Researcher: The target is a peptidase from an unclassified Streptomyces, possibly just one domain of it.

Target sequence: MTVKRYPVAPGVRLNVRSGPGTRYGIVKVLPEGVSVPVNCQTPGTWVTGTYGTTNIWDNIGNGEYVSDAYVKTGSDGYVTVRCA

Starting nanobody, numbered sequentially: QVQLVETGGGLVQPGGSLRLSCAASGFDIGRVLMGWARQVPGKGLEWVSYIDGSGYTDYQDSVKGRFTISRDNAKSTVYLQMNSLKPEDTAVYYCATNDGEIVGISNVDSWGQGTQVTVSS

Backbone model:
């Protein structure tokens, strides 16, 4: 199964958290101009970002979550499976 | 009260070294992005280096291989080891924190007072 990749908003370095919310610590920072794999999506903290306000968080790796507000999926909703 | 206090700046000859320290209080430095920025005369404020919650580090291209950021969580202190210093490294160096979703000068939650580094013969 091929995981679809989506671009991060242009001109930003996006923080990656250990869980789907702002209470989780920042574990790494993505460089500008990257795309991320969106393995699954889950609700979490509401964030207002480049693509609007959402509580959707994207899992991009083991223990790695970004707010969907900065990921260009082309949709306001979920584009893949919910995280388990 | 969040506080960041930089020390270790000074005057140094080209090729020399300095170690900057940033003593932090009021929060857990291991749960936020910590970094250094600098105000270069005539160029404005720019990020130099950061260290994330996992201990991953990154550097602007002009300092890679010369500067090393590190963190001691037990002492609530972030360090910047600056080697092979050049005149273009002359700046006021600021310690900074970031706890939003993106990194940028406009996203800094707290700044220190700054410490002057001058590289001159």

Modeller: Every structure and outcome here is a prediction, not a measurement.

Researcher: The first step is Ile102→Glu in the nanobody's CDR3. The isoleucine rests against the target's Val12, Leu14 and Tyr70. What happens to predicted binding with this swap?

Modeller: It gets weaker, and the variant has no reliable placement on the target. That patch is largely nonpolar, so a carboxylate probably pays for shedding water and gets little back.

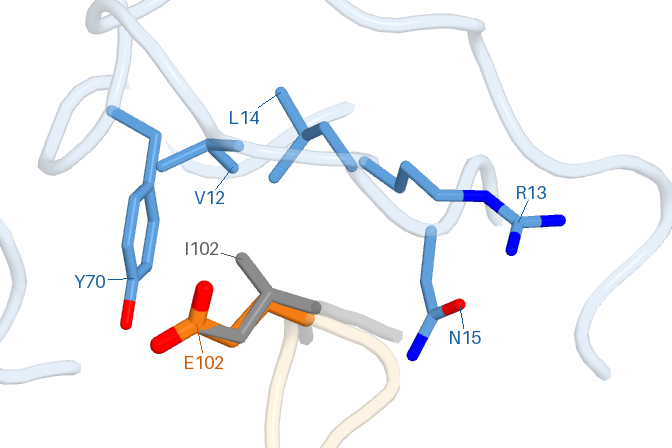
Ile102→Glu beside target Val12, Leu14 and Tyr70, with the old side chain gray, the new one orange and target residues blue. Only one of the repeated predictions is pictured each time, with dashes for its possible hydrogen bonds; the discussion ignores those that don't recur across predictions.

Researcher: In CDR1, Leu33 touches the target's Val29. Is the Leu33→Phe variant predicted to be a poorer binder than the working design?

Modeller: Yes, a poorer one, with no dependable binding position. Both residues are hydrophobic, so shape is the likely problem: a broad, rigid ring may not fit where leucine does.

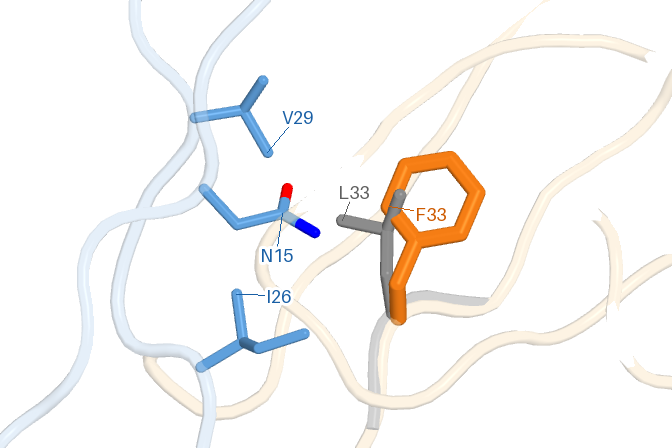
Leu33→Phe laid onto the earlier design's pose, with target Asn15, Ile26 and Val29.

Researcher: Gly53 in CDR2 makes a main-chain hydrogen bond with the backbone of target Ile26. How does Gly53→Ala affect the computed favourability of binding?

Modeller: It goes down, and how the variant docks is uncertain. With the backbones so close, even a methyl group may intrude, or the loop may need a conformation that comes easily only to glycine.

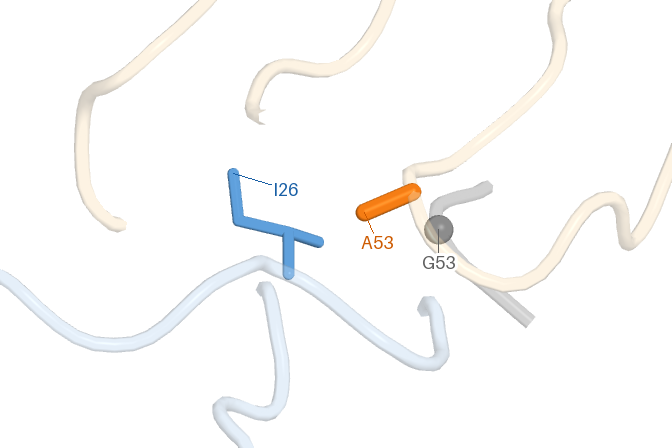
Gly53→Ala next to target Ile26.

Researcher: Asp58, also in CDR2, only grazes the target's Arg13. Is predicted binding preserved with Asp58→Asn?

Modeller: Preserved and improved, so Asn58 enters the working design. It grazes Arg13 just as lightly. Elsewhere, the nanobody's Glu101 stops packing against target Arg17, though their salt bridge remains, and its Ile102 loses touch with target Leu14. These contacts don't explain the gain.

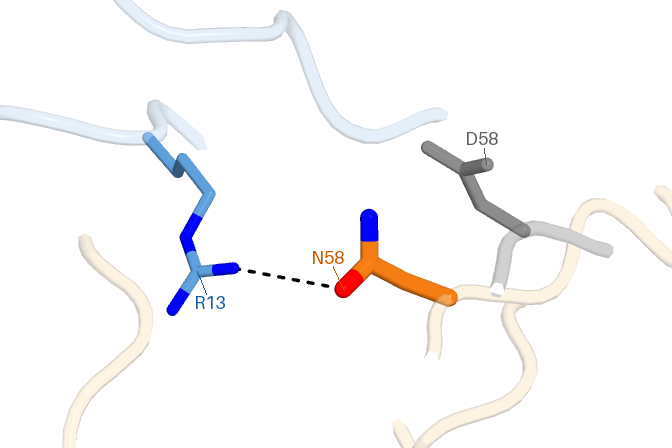
Asp58→Asn near target Arg13.

Researcher: Glu101 in CDR3 has that salt bridge, pairs its backbone with target Asn15, and lies against target Val47 and Tyr70. Would you rate Glu101→Leu positive, negative or null for predicted affinity?

Modeller: Strongly negative, and no convincing complex emerges. Leucine could in principle suit the valine and tyrosine, but it cannot pair with Arg17, which suggests the charge matters more than extra hydrophobic surface.

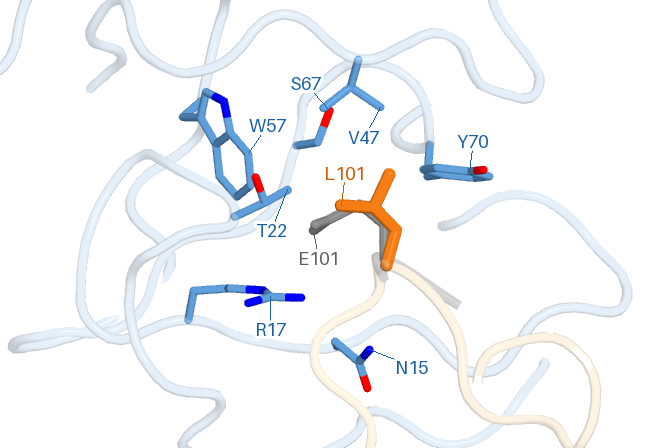
Glu101→Leu among target Asn15, Arg17, Val47 and Tyr70.

Researcher: In the same loop, Asn98 hydrogen-bonds to the target's Asn15. After Asn98→Asp, does modelled binding go down?

Modeller: Yes, a long way, and the binding position becomes doubtful. The shape hardly changes, but aspartate lacks the amide's hydrogen-bond donor and adds a charge near the nanobody's own Asp99 and Glu101. Either could be responsible.

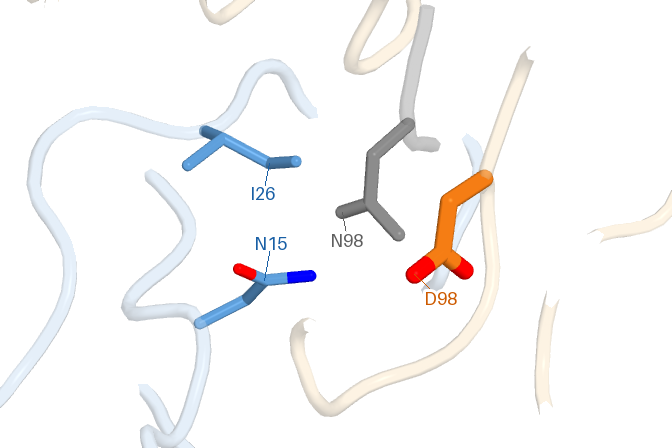
Asn98→Asp with target Asn15 and Ile26.

Researcher: Asp99 holds target Arg17 through both a backbone hydrogen bond and a salt bridge. What is expected of binding if we go with Asp99→Trp?

Modeller: It weakens, with no trustworthy pose to inspect. Tryptophan can stack on arginine, but here it presumably cannot make up for the ion pair, and its bulk may crowd the loop.

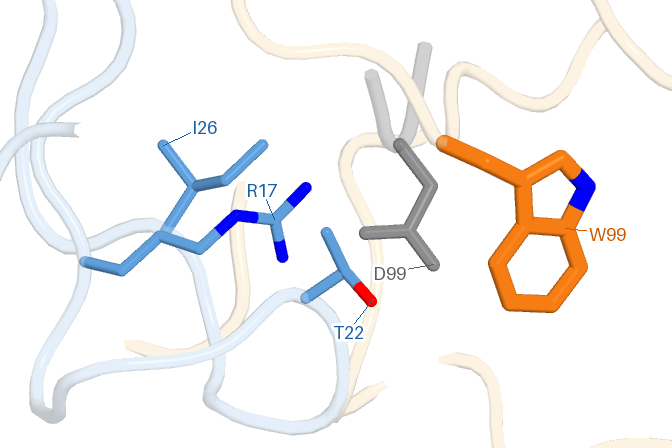
Asp99→Trp near target Arg17, Thr22 and Ile26.

Researcher: Back in CDR2, Asp52 sits against target Val27 and Lys28. Does Asp52→Leu give a poorer predicted binder?

Modeller: No, an equivalent one, so the working design is unchanged. Leucine spreads along the target from Ile26 to Val29, and the nanobody's Ile102 regains target Leu14. But its Leu33 loses target Val29, while its Arg31 moves a hydrogen bond from the backbone of target Arg23 to that of Thr22 and nears the like-charged Arg17. The gains and losses may cancel.

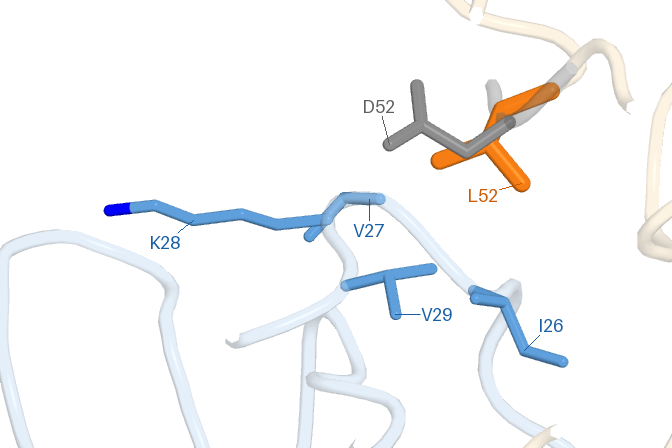
Asp52→Leu along target Ile26, Val27, Lys28 and Val29.

Researcher: Glu101 still meets target Asn15, Arg17, Val47 and Tyr70. How does Glu101→Asn affect the computed favourability of binding?

Modeller: It drops sharply, and the variant finds no credible placement. Asparagine is polar, but shorter and neutral. Taken with leucine, this suggests the site needs a negative charge that can reach Arg17.

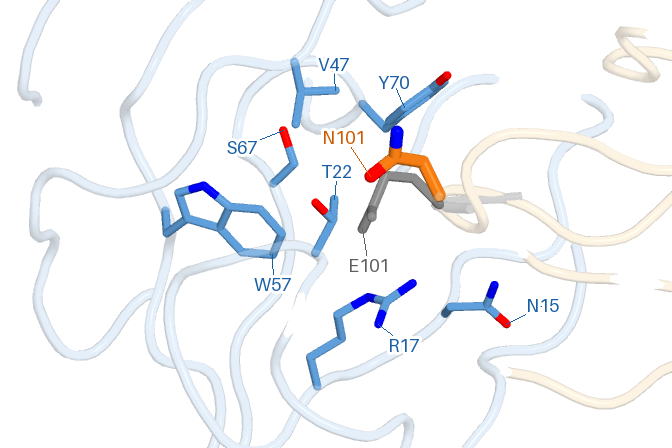
Glu101→Asn among target Asn15, Arg17, Val47 and Tyr70.

Researcher: Tyr50 in CDR2 leans on the target's Val29. Does predicted binding survive Tyr50→Glu?

Modeller: Yes, essentially unchanged, and Tyr50 stays. The glutamate gives up Val29 and forms a salt bridge with target Arg13, apparently an even trade.

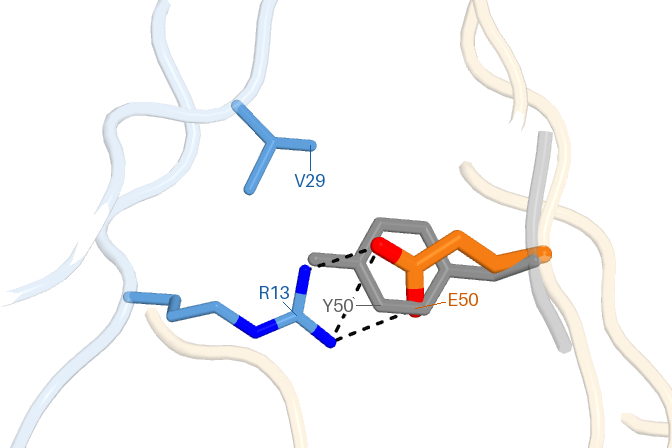
Tyr50→Glu with target Arg13 and Val29.

Researcher: The backbone of Gly100 in CDR3 hydrogen-bonds to target Asn15 and Arg17. Is Gly100→Asn positive, negative or null for modelled affinity?

Modeller: Null, most likely, so it isn't carried forward. The bond to Asn15 persists and the one to Arg17 goes. Asparagine can adopt some of glycine's unusual backbone angles, which may be why it is tolerated.

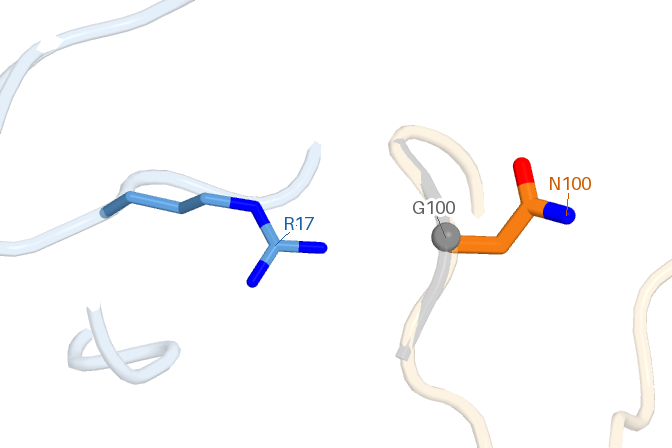
Gly100→Asn beside target Arg17.

Researcher: Ser54 in CDR2 hydrogen-bonds to the backbone of target Val27. After Ser54→Leu, is binding expected to fall?

Modeller: No, it stays level, and the serine remains. Leucine replaces the hydrogen bond with nonpolar contact against the same valine, which seems to be worth about as much.

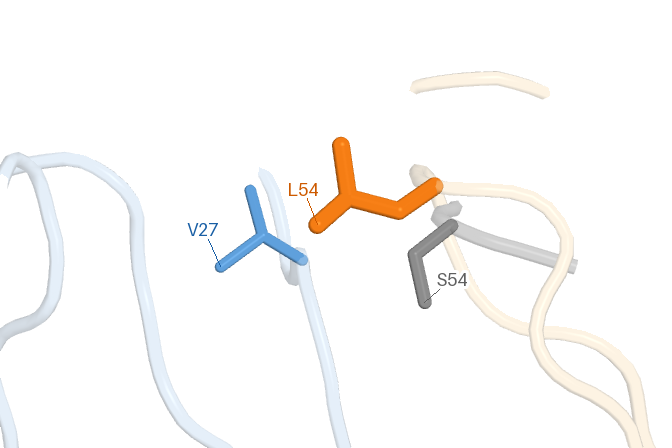
Ser54→Leu next to target Val27.

Researcher: Take that serine again, with its bond to the target's Val27 backbone. What happens to predicted binding with Ser54→Arg?

Modeller: It improves, and Arg54 joins Asn58 in the working design. Arginine lies along Val27 and forms a salt bridge with target Glu64. Since leucine also touches Val27 without benefit, the gain plausibly comes from the longer reach and charged, hydrogen-bonding tip.

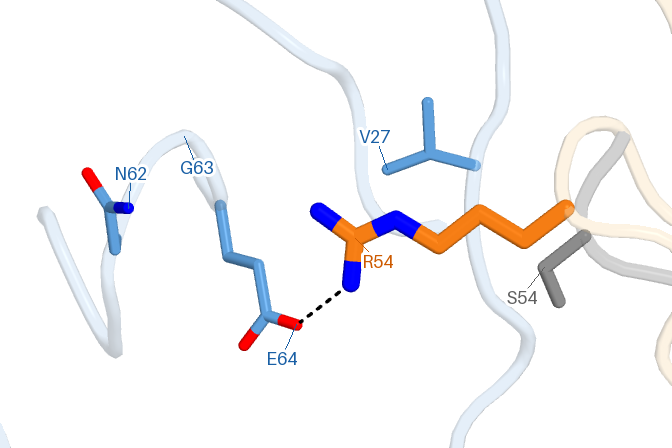
Ser54→Arg with target Val27, Asn62, Gly63 and Glu64.

Researcher: Ile102 now contacts target Val12 and Tyr70. Is the Ile102→Met variant a poorer binder in the predictions?

Modeller: Yes, poorer. Methionine touches the same residues, but the nanobody's neighbouring Glu101 loses target Val47. With glutamate also faring worse here, I infer that the site favors isoleucine's compact, branched shape as well as its hydrophobicity.

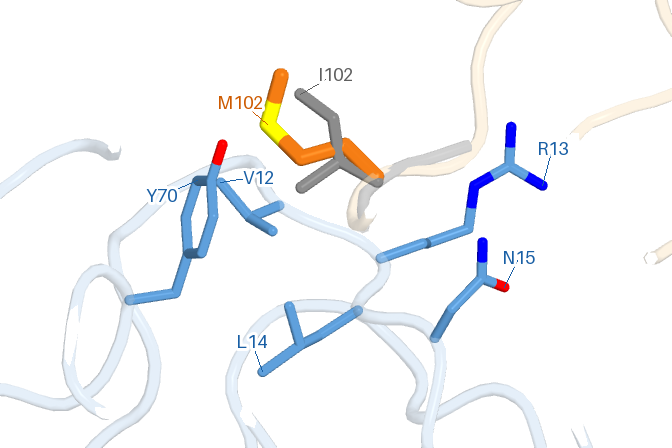
Ile102→Met beside target Val12, Leu14 and Tyr70.

Researcher: At this point Asp52 touches only Val27 on the target. What does Asp52→Ala do to the computed favourability of binding?

Modeller: It rises a great deal, and Ala52 goes into the working design. Alanine contacts target Ile26 as well as Val27, and the nanobody's Leu33 also reaches Ile26. Its Arg31 switches from the backbone of target Arg23 to that of Thr22. Its Arg54 exchanges the salt bridge with target Glu64 for a hydrogen bond to the backbone of Asn62, so that ion pair appears dispensable.

Removing a charge beside nonpolar residues may help, but leucine did that too without a gain. Small size probably lets the loop settle better, although the leucine variant lacked Arg54, so the comparison is imperfect.

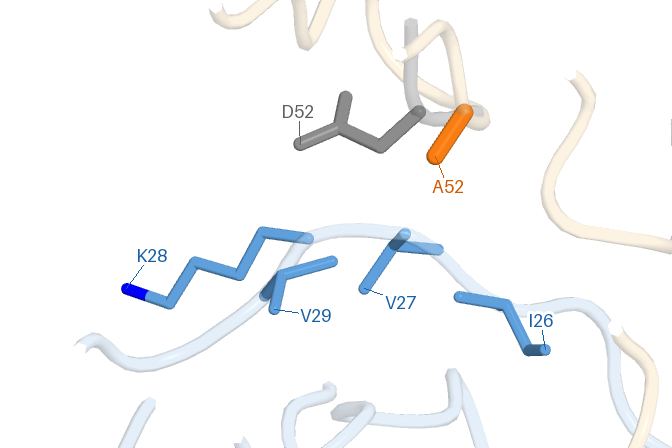
Asp52→Ala along target Ile26, Val27, Lys28 and Val29.

Researcher: Next door, Gly53 still pairs with the backbone of target Ile26. Is modelled binding preserved with Gly53→Ile?

Modeller: No, it's reduced. Isoleucine keeps the backbone bond and adds contact with target Gly25, Ile26 and Val27, but the nanobody's Arg54 loses its hydrogen bonds to the backbones of target Asn62 and Gly63. As alanine also did worse, a side chain here probably disturbs how the loop sits.

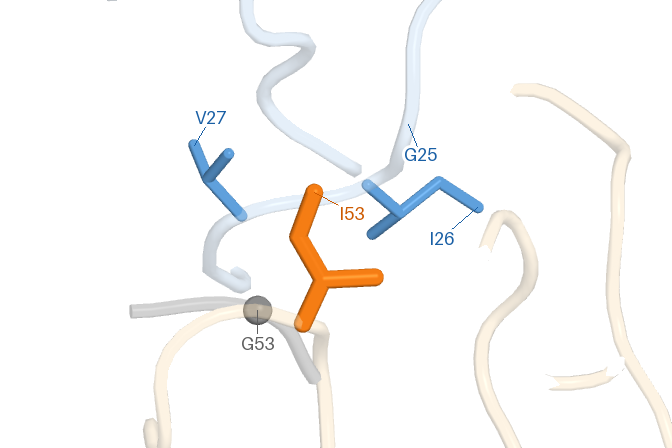
Gly53→Ile against target Gly25, Ile26 and Val27.

Researcher: Val103 in CDR3 pairs its backbone with target Arg13 and touches target Val29. How would you rate Val103→Met for predicted affinity?

Modeller: Most likely null, so valine stays. Methionine keeps the backbone bond and lies against Arg13 instead of Val29. That main-chain bond may matter more than which neighbour the side chain touches.

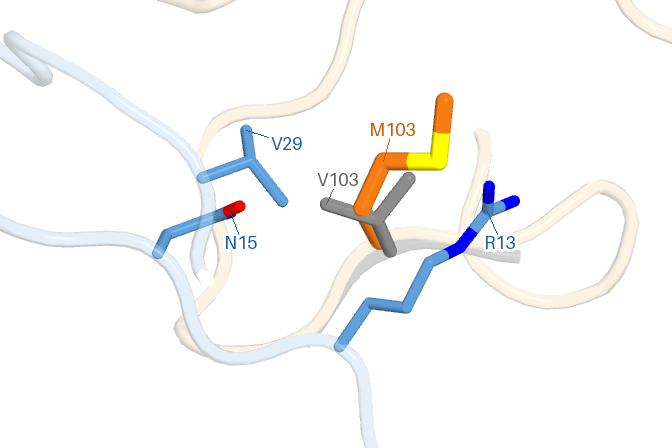
Val103→Met with target Arg13, Asn15 and Val29.

Researcher: Which design comes out best overall?

Modeller: The one carrying Asp52→Ala, Ser54→Arg and Asp58→Asn, all in CDR2. It is predicted to bind far better than the starting nanobody, and its interface is modelled with confidence.

Final sequence: QVQLVETGGGLVQPGGSLRLSCAASGFDIGRVLMGWARQVPGKGLEWVSYIAGRGYTNYQDSVKGRFTISRDNAKSTVYLQMNSLKPEDTAVYYCATNDGEIVGISNVDSWGQGTQVTVSS

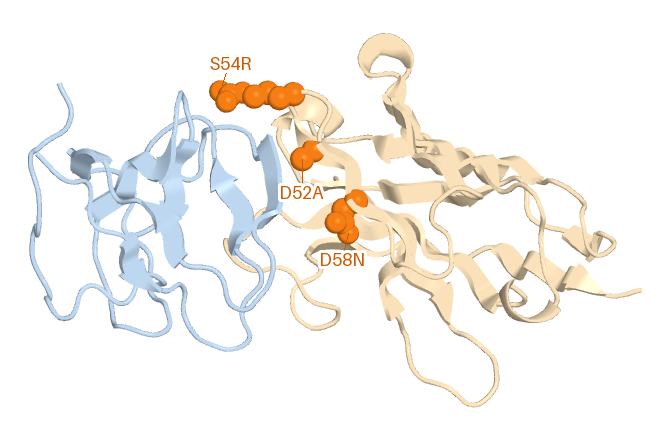
The whole final complex, with the target pale blue, the nanobody pale orange and the side chains that differ from the start as orange spheres.

Researcher: So what does this target want from a binder?

Modeller: The predictions favor a CDR3 whose backbone hydrogen-bonds to target Arg13, Asn15 and Arg17. In that loop they favor a neutral amide at 98 for target Asn15, acids at 99 and 101 for Arg17, and isoleucine at 102 against Val12 and Tyr70.

Along the target's Ile26 to Val29, they favor a close fit: leucine at nanobody position 33, alanine at 52 and glycine at 53, with arginine at 54 reaching the target's backbone at Asn62 and Gly63. The nanobody's Arg31 and Tyr56 add backbone-directed hydrogen bonds, though neither is varied. Asparagine is preferred at 58 for no clear reason, while 50, 100 and 103 each tolerate the swap tried.

The predictions argue against removing the acids at 99 and 101, placing one at 98 or 102, putting methionine at 102, or adding bulk at 33 or 53, even where the larger residue makes new contacts.